The starting design is a helical minibinder of 89 residues, modelled against an adenine methylase with its fourth helix at the centre of the interface.

Target sequence: MTKKYTLIYADPPWVYRDKAADGNRGAGFKYPVMSVLDICRLPVWDLADENCLLAMWWVPTQPLEALKVVEAWGFRLMTMKGFTWIKCGSRQPDKLVMGMGHMTRANSEDCLFAVKGKLPPRINAGIVQSFTAPRLEHSRKPDVVREKLVQLLGDVSRIELFARQSSHGFDVWGNQCEDPAVQLHPGYELDIGGLTNAFSNAPVSPIDNQGRERAA

Starting binder sequence: SEEEEKSRELTPEEKARQVAFGLRILDQFEKDLKGNPDALEIVKQFKKRVKEARTLRQMLEVFSQGLPYRLNKVGVSDEEIKRIIKKEL

A model of the two together, with the target as the first chain:
């Protein structure tokens, strides 16, 4: 299958990052989650069309890991805050939640934007970054973000990775999906001795006899 | 660290050198895989990825992960891929 996507929306399973902070039986201790390396090795670059927006949820305790995934998937970061979800109470929507945090109580999550190729054109310039929506069970992300992404980009091919359910207008992939649209499995890294050094020490090309051009 | 250096944004001079070298490797793939039209199309697509790489890690991943992933599906073995790349190292 050769279908490519202009929008990739993802919520990788960052859950294991919390287990060491709260002892040996934290939330990720017994759960079979992917390592950051496994997430990086998913061939998401093969799903992306020539010009593709990645919208990816991340956690502020693991920002370097999020950036590694963005880079490994072949994207360049635009912003760590494409959307900011401000969490309110499900029964008290005028009150913000007070979640576990670091020094302050946590009540927001961010979805980064990254791009492959050229940025896909937006069809709506009025989609704002931050929004309030109720906290959901099981670390679910609010459904309204899919609607905001559709409003932002319009009628483009879309896939959600690590999806927990089917969503109208999105192909889906995730271990909780009944009918995933694609087969994704972590690949491997081919061991080619000397490759890193060869690129680090890459010779000056004929185009790079820049000394003469720079003297001008 | 070594990992931080691989993820650092390449300077324009570094990018120019590494892109030129990556394209030279892909030219060797085109020469050695002339009898496999599907592989040649894959190699052409990867020239764009080489030109778009902004970090050493992204460049390395073209040759160690992306290109092998696609070429394996059209009958080019890992051993052949290594042999071709090593001609340019």
């Amino acid at each position: 299958m050769t279908k490519k996507y202009t929008l990739i929306y993802a919520d990788p399973p960052w859950v294991y990052r919390d287990k060491a902070a709260d002892g040996n039986r934290g939330a990720g201790f017994k759960y079979p989650v992917m390592s950051v390396l496994d997430i990086c090795r998913l061939p998401v670059w093969d799903l992306a069309d020539e010009n593709c927006l990645l919208a990816m949820w991340w956690v502020p305790t693991q920002p370097l890991e999020a950036l590694k995934v963005v880079e490994a998937w072949g994207f360049r970061l635009m912003t760590m805050k494409g959307f900011t979800w401000i969490k309110c109470g499900s029964r008290q929507p005028d009150k913000l939640v007070m979640g576990m945090g670091h020094m302050t109580r946590a009540n927001s999550e961010d979805c980064l934007f990254a791009v492959k190729g050229k940025l896909p054109p937006r069809i709506n310039a009025g989609i704002v970054q931050s929004f309030t929506a109720p906290r959901l069970e099981h670390s679910r992300k609010p459904d309204v973000v899919r609607e905001k992404l559709v409003q932002l980009l319009g009628d483009v091919s879309r896939i959600e990775l690590f999806a927990r359910q089917s969503s109208h207008g999105f192909d889906v992939w995730g271990n909780q999906c009944e009918d995933p649209a694609v087969q994704l499995h972590p690949g491997y890294e081919l061991d080619i001795g000397g490759l890193t050094n060869a690129f680090s020490n890459a010779p000056v090309s004929p185009i790079d006899n820049q000394g003469r051009e720079r003297a001008a | 660290s070594e990992e931080e250096e691989k993820s650092r944004e390449l300077t324009p001079e570094e990018k120019a050198r590494q892109v030129a070298f990556g394209l030279r490797i892909l030219d060797q793939f085109e020469k050695d895989l002339k009898g496999n039209p599907d592989a040649l199309e894959i190699v052409k697509q990867f020239k764009k990825r080489v030109k778009e790489a902004r970090t050493l890690r992204q460049m390395l991943e073209v040759f160690s992960q992306g290109l092998p992933y696609r070429l394996n599906k059209v009958g080019v073995s890992d051993e052949e891929i290594k042999r071709i790349i090593k001609k340019e190292l």

Binder helix 2 and the start of helix 4 surround target Phe199. Helix 4 also meets target Glu71 and, along with helix 3, target Trp45, while helix 5 lies against target Tyr188, Leu190 and Ile192. Residues belong to the binder unless marked as the target's. All structures and effects on binding here are computed, reflecting a prediction model's judgement of the interface rather than any measurement.

What happens when the first candidate changes Ala20 to Leu, Phe46 to Ser, Arg49 to Ile and Asn72 to Phe?

It is far less likely to bind, by the model, which cannot place it reliably. In the starting design, Phe46 and Arg49 of helix 3 rest against target Trp45, and Asn72 hydrogen-bonds to target Tyr188. Serine offers little surface to a tryptophan ring and phenylalanine cannot make that bond, so either may contribute.

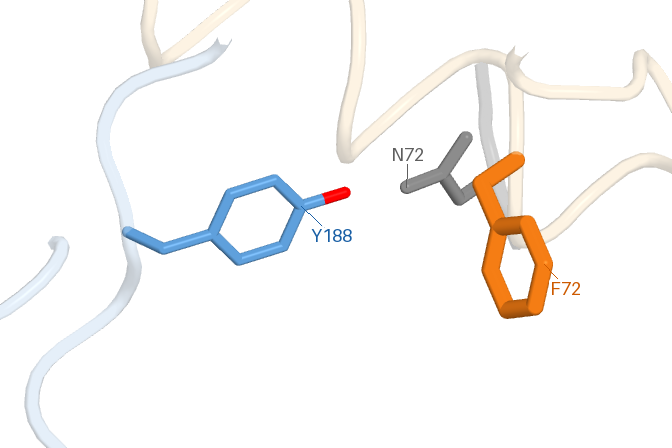
Asn72 to Phe, overlaid on the earlier pose beside target Tyr188, with the old side chain gray, the new one orange and the target blue. These views use one predicted model apiece and draw its polar contacts as dashes; the text goes by what most predictions agree on, which may be fewer bonds.

How does the starting design respond to Ala16 to Leu, Arg17 to Val, Gln18 to Val and Asp78 to Glu?

A weaker binder is expected. The valines in helix 2 still touch the target but cannot reproduce the hydrogen bonds to the backbone of target Ala202 and Phe199. In helix 5, Glu78 keeps its packing but loses the hydrogen bond to target Tyr188. These polar losses plausibly add up.

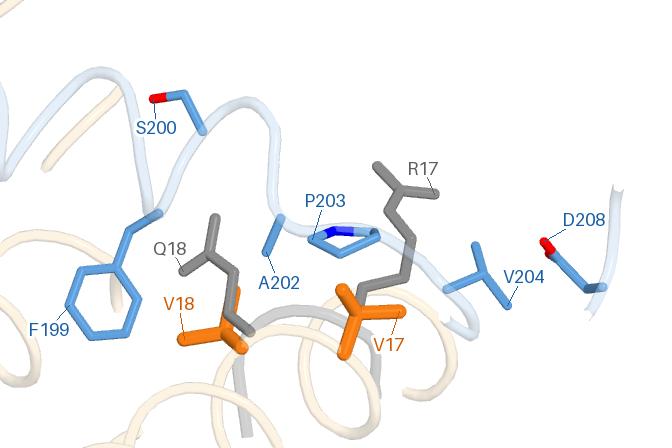
Arg17 to Val and Gln18 to Val near target Phe199, Ala202, Pro203 and Val204.

What about Lys6 to Leu, Ala16 to Glu, Gln18 to Asn and Tyr69 to Phe?

Predicted binding is much weaker, with no dependable pose. Asparagine may be too short to reach the backbone of target Phe199 as Gln18 does. Tyr69 in helix 4 normally lies against target Pro43 and Trp45, and phenylalanine keeps its ring but drops its hydroxyl. Neither effect is isolated.

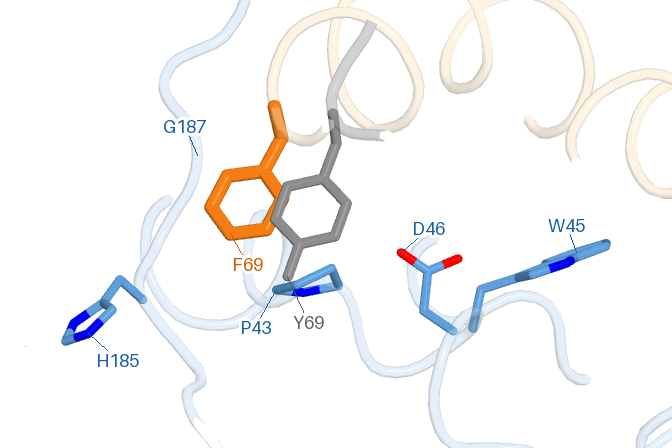
Tyr69 to Phe beside target Pro43, Trp45 and Asp46.

How does Arg57 to Lys fare alongside Tyr69 to Gln?

The model finds this candidate far less likely to bind and leaves its placement uncertain. Lysine retains the charge that Arg57 pairs with target Glu71, whereas glutamine removes the ring lying against target Pro43 and Trp45. Chemistry makes the lost ring the likelier cause.

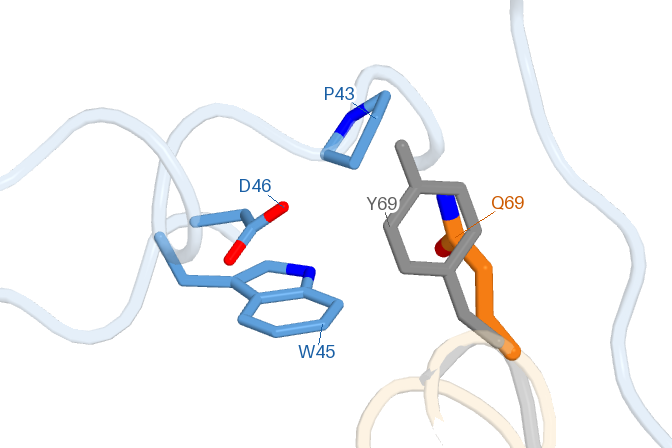
Tyr69 to Gln, overlaid on the earlier pose near target Pro43, Trp45 and Asp46.

What follows from Ser7 to Thr and Phe21 to Tyr?

This candidate is expected to be a weaker binder. Thr7 in helix 1 touches target Glu71 without serine's hydrogen bond, and Gln58 loses its bond to the backbone of target Phe75. Tyr21 still meets target Ala198, Phe199 and Ala202, a nonpolar patch that may suit its added hydroxyl poorly.

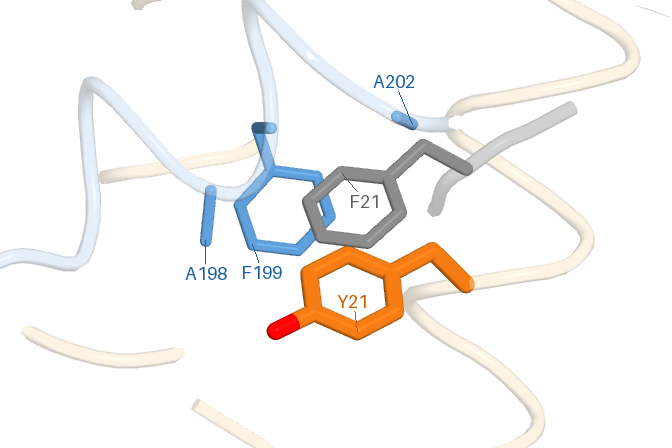
Phe21 to Tyr against target Ala198, Phe199 and Ala202.

Where do Arg17 to Trp and Arg49 to Glu lead?

They give a much weaker predicted binder, with no trustworthy pose. Rigid tryptophan may not fit where flexible Arg17 follows the target loop from Ala202 to Val204. Glu49 replaces a side chain resting on target Trp45 and could be repelled by neighbouring target Asp46.

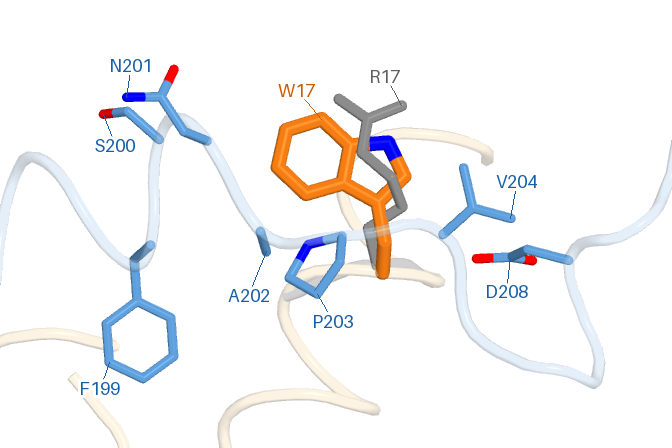
Arg17 to Trp, overlaid on the earlier pose by target Ala202, Pro203 and Val204.

What is the effect of Arg57 to Gly with Arg70 to Phe?

Binding becomes far less likely, by the model, and the starting design remains the running best. No reliable pose emerges, but neither replacement can form the salt bridges these arginines make to target Glu71 and Asp46. Glycine may also loosen helix 4.

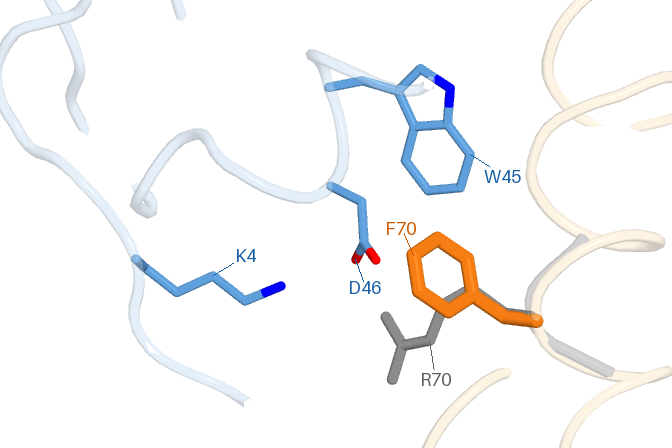
Arg70 to Phe, overlaid on the earlier pose near target Lys4, Trp45 and Asp46.

How does a candidate with Phe21 to Leu and Gly66 to Asn compare?

It is expected to be a stronger binder and becomes the running best. Leu21 covers the same nonpolar patch as phenylalanine, while Asn66 in helix 4 sets a side chain against target Trp45, which glycine only grazes. Leu56, Phe63 and Lys86 gain contacts with target Phe199, Leu195 and Ile192, respectively. Better packing may outweigh the hydrogen bonds that Ser7 and Arg17 lose, though neither mutation can be credited alone.

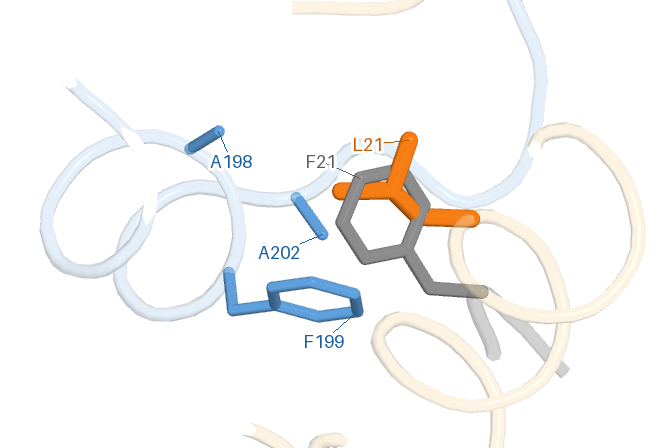
Phe21 to Leu against target Ala198, Phe199 and Ala202.

What do Glu61 to Arg and Val62 to Leu do to this running best?

They make it far less likely to bind, by the model, and are dropped. Neither helix 4 position holds a steady contact beforehand. Arg61 now touches target Ala72, Leu62 stays out of contact, and Leu89 leaves target Ala198. These small shifts do not explain so large a decline.

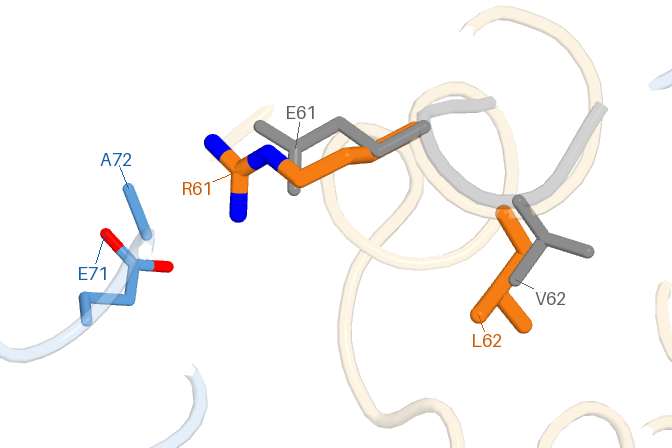
Glu61 to Arg and Val62 to Leu, with target Glu71 and Ala72.

And if Glu61 to Arg comes with Ile42 to Val, Ser64 to Thr and Glu88 to Met?

The model expects stronger binding, and all four mutations join the running best. This time Arg61 forms a salt bridge with target Glu71 as well as touching target Ala72. Thr64 preserves serine's backbone hydrogen bond to target Leu190, and positions 42 and 88 make no lasting contact before or after. The charge pair may help, but the previous candidate shows that arginine here guarantees neither the bridge nor a gain.

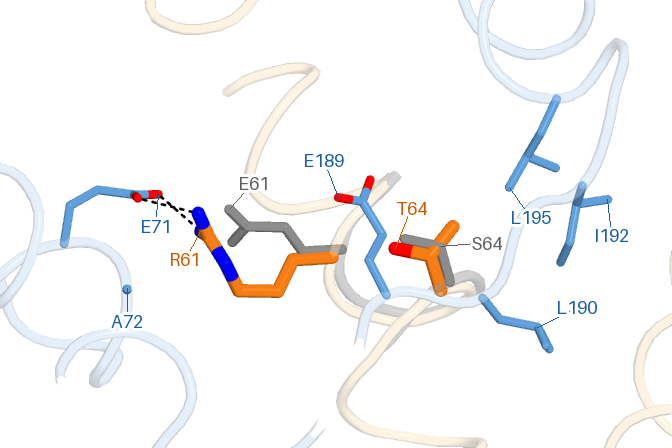
Ser64 to Thr and Glu61 to Arg near target Glu71, Ala72, Glu189 and Leu190.

What comes of Gln45 to Ala, Val62 to Leu, Thr64 to Gly and Arg70 to Asn?

The candidate is a weaker predicted binder and is set aside. Asn70 trades the salt bridge with target Asp46 for a hydrogen bond, although Arg49 picks up a bridge there. Positions 46, 66 and 70 all lose touch with target Trp45, a plausible source of the decline. Gly64 keeps the backbone bond but may make the helix less stable.

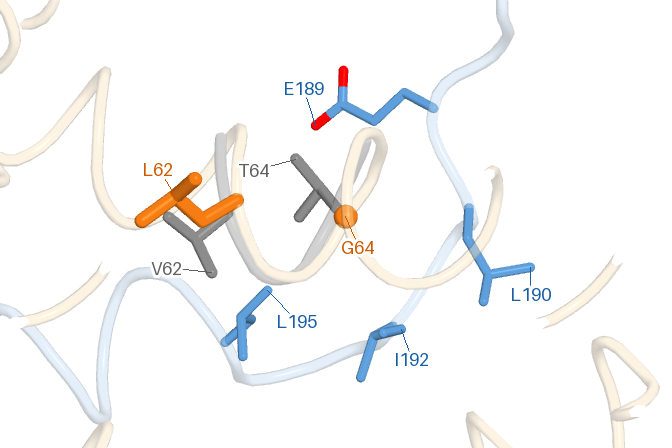
Thr64 to Gly and Val62 to Leu, with target Glu189, Leu190, Ile192 and Leu195.

How do Asp32 to Glu and Gln45 to Glu affect the design?

It is more likely to bind, by the model, and this candidate becomes the running best. These positions, in helices 2 and 3, have no steady contact with the target before or after, so contacts do not explain the gain. Glutamate favors helices more than aspartate does, which might help indirectly.

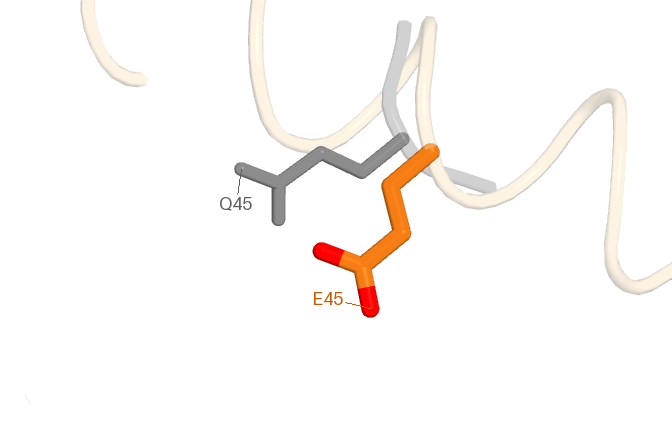
Gln45 to Glu, with no target residue near enough to draw.

What changes with Lys86 to Tyr and Leu89 to Val?

Predicted binding stays about level, so the running best stands. Tyr86 in helix 5 turns a glancing touch on target Ile192 into packing and hydrogen-bonds to the backbone of target Gly193. The smaller terminal Val89 exchanges target Gly194 and Leu195 for target Ala198. Gains and losses may cancel, or both may matter little.

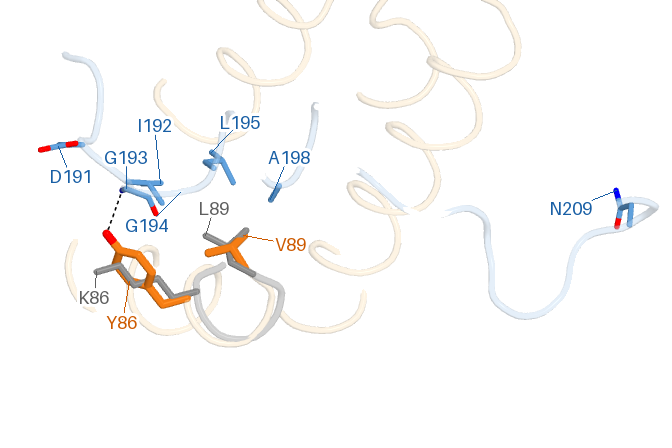
Leu89 to Val and Lys86 to Tyr along target Ile192, Gly193, Gly194, Leu195 and Ala198.

What is the result of Arg17 to Met and Gly22 to Ser?

The model rates it about as likely to bind, and neither helix 2 mutation is kept. Met17 follows target Ala202, Pro203 and Val204 just as arginine does, suggesting that a long, flexible chain matters more here than charge. Ser22 makes fuller contact with target Phe199, without evident benefit.

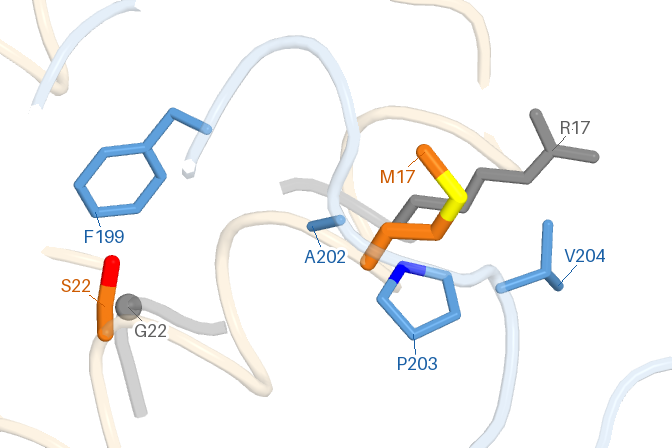
Arg17 to Met and Gly22 to Ser near target Phe199, Ala202, Pro203 and Val204.

How does Gln18 to Tyr perform with Arg61 to Lys?

Weaker binding is expected, and the running best is unchanged. Tyr18 lies against target Phe199 and Ser200 but gives up glutamine's hydrogen bond to the target backbone. Lys61 bonds to the backbone of target Ala72 but lacks the salt bridge to target Glu71. Either loss could be responsible.

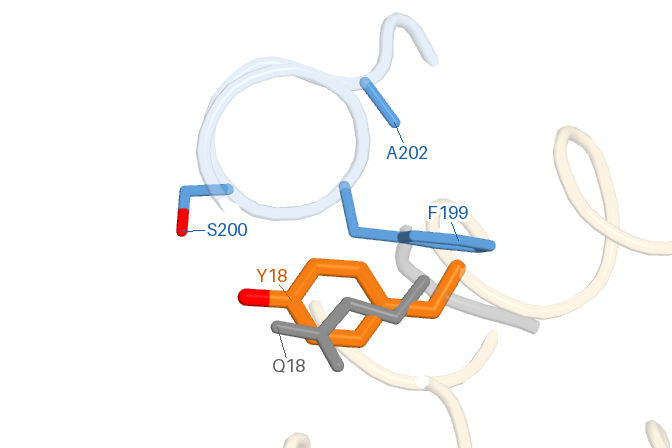
Gln18 to Tyr beside target Phe199, Ser200 and Ala202.

The overall best design carries Phe21 to Leu, Asp32 to Glu, Ile42 to Val, Gln45 to Glu, Glu61 to Arg, Ser64 to Thr, Gly66 to Asn and Glu88 to Met. Its interface is confidently modelled, and it is expected to be a far stronger binder than the starting design.

Its sequence: SEEEEKSRELTPEEKARQVALGLRILDQFEKELKGNPDALEVVKEFKKRVKEARTLRQMLRVFTQNLPYRLNKVGVSDEEIKRIIKKML

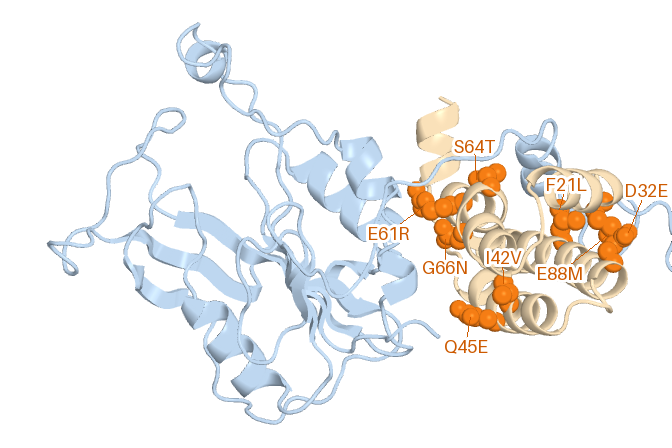
The final complex, with the target pale blue, the binder pale orange and side chains that differ from the start as orange spheres.

The predictions favor a binder that covers the target's nonpolar patches and adds well-placed polar contacts. Around target Phe199, that means hydrophobic side chains such as Leu21, Ile25, Met59 and Phe63, a long flexible residue at 17, and Gln18 bonding to the target backbone. Around target Trp45, they favor aromatic Phe46 and Tyr69 together with Arg49, Asn66 and Arg70. Along target Tyr188 to Ile192, the best design uses hydrogen bonds from Asn72, Asp78 and the backbone of Thr64, with nonpolar packing from Pro68, Ile81 and Ile85. Arginines at 61 and 70 complement target Glu71 and Asp46.

Because the mutations come in groups, advice on any single position is an inference. With that limit, the predictions argue against uncovering target Trp45, replacing Gln18 or Tyr69, putting leucine at 62, or giving up the salt bridges of helix 4.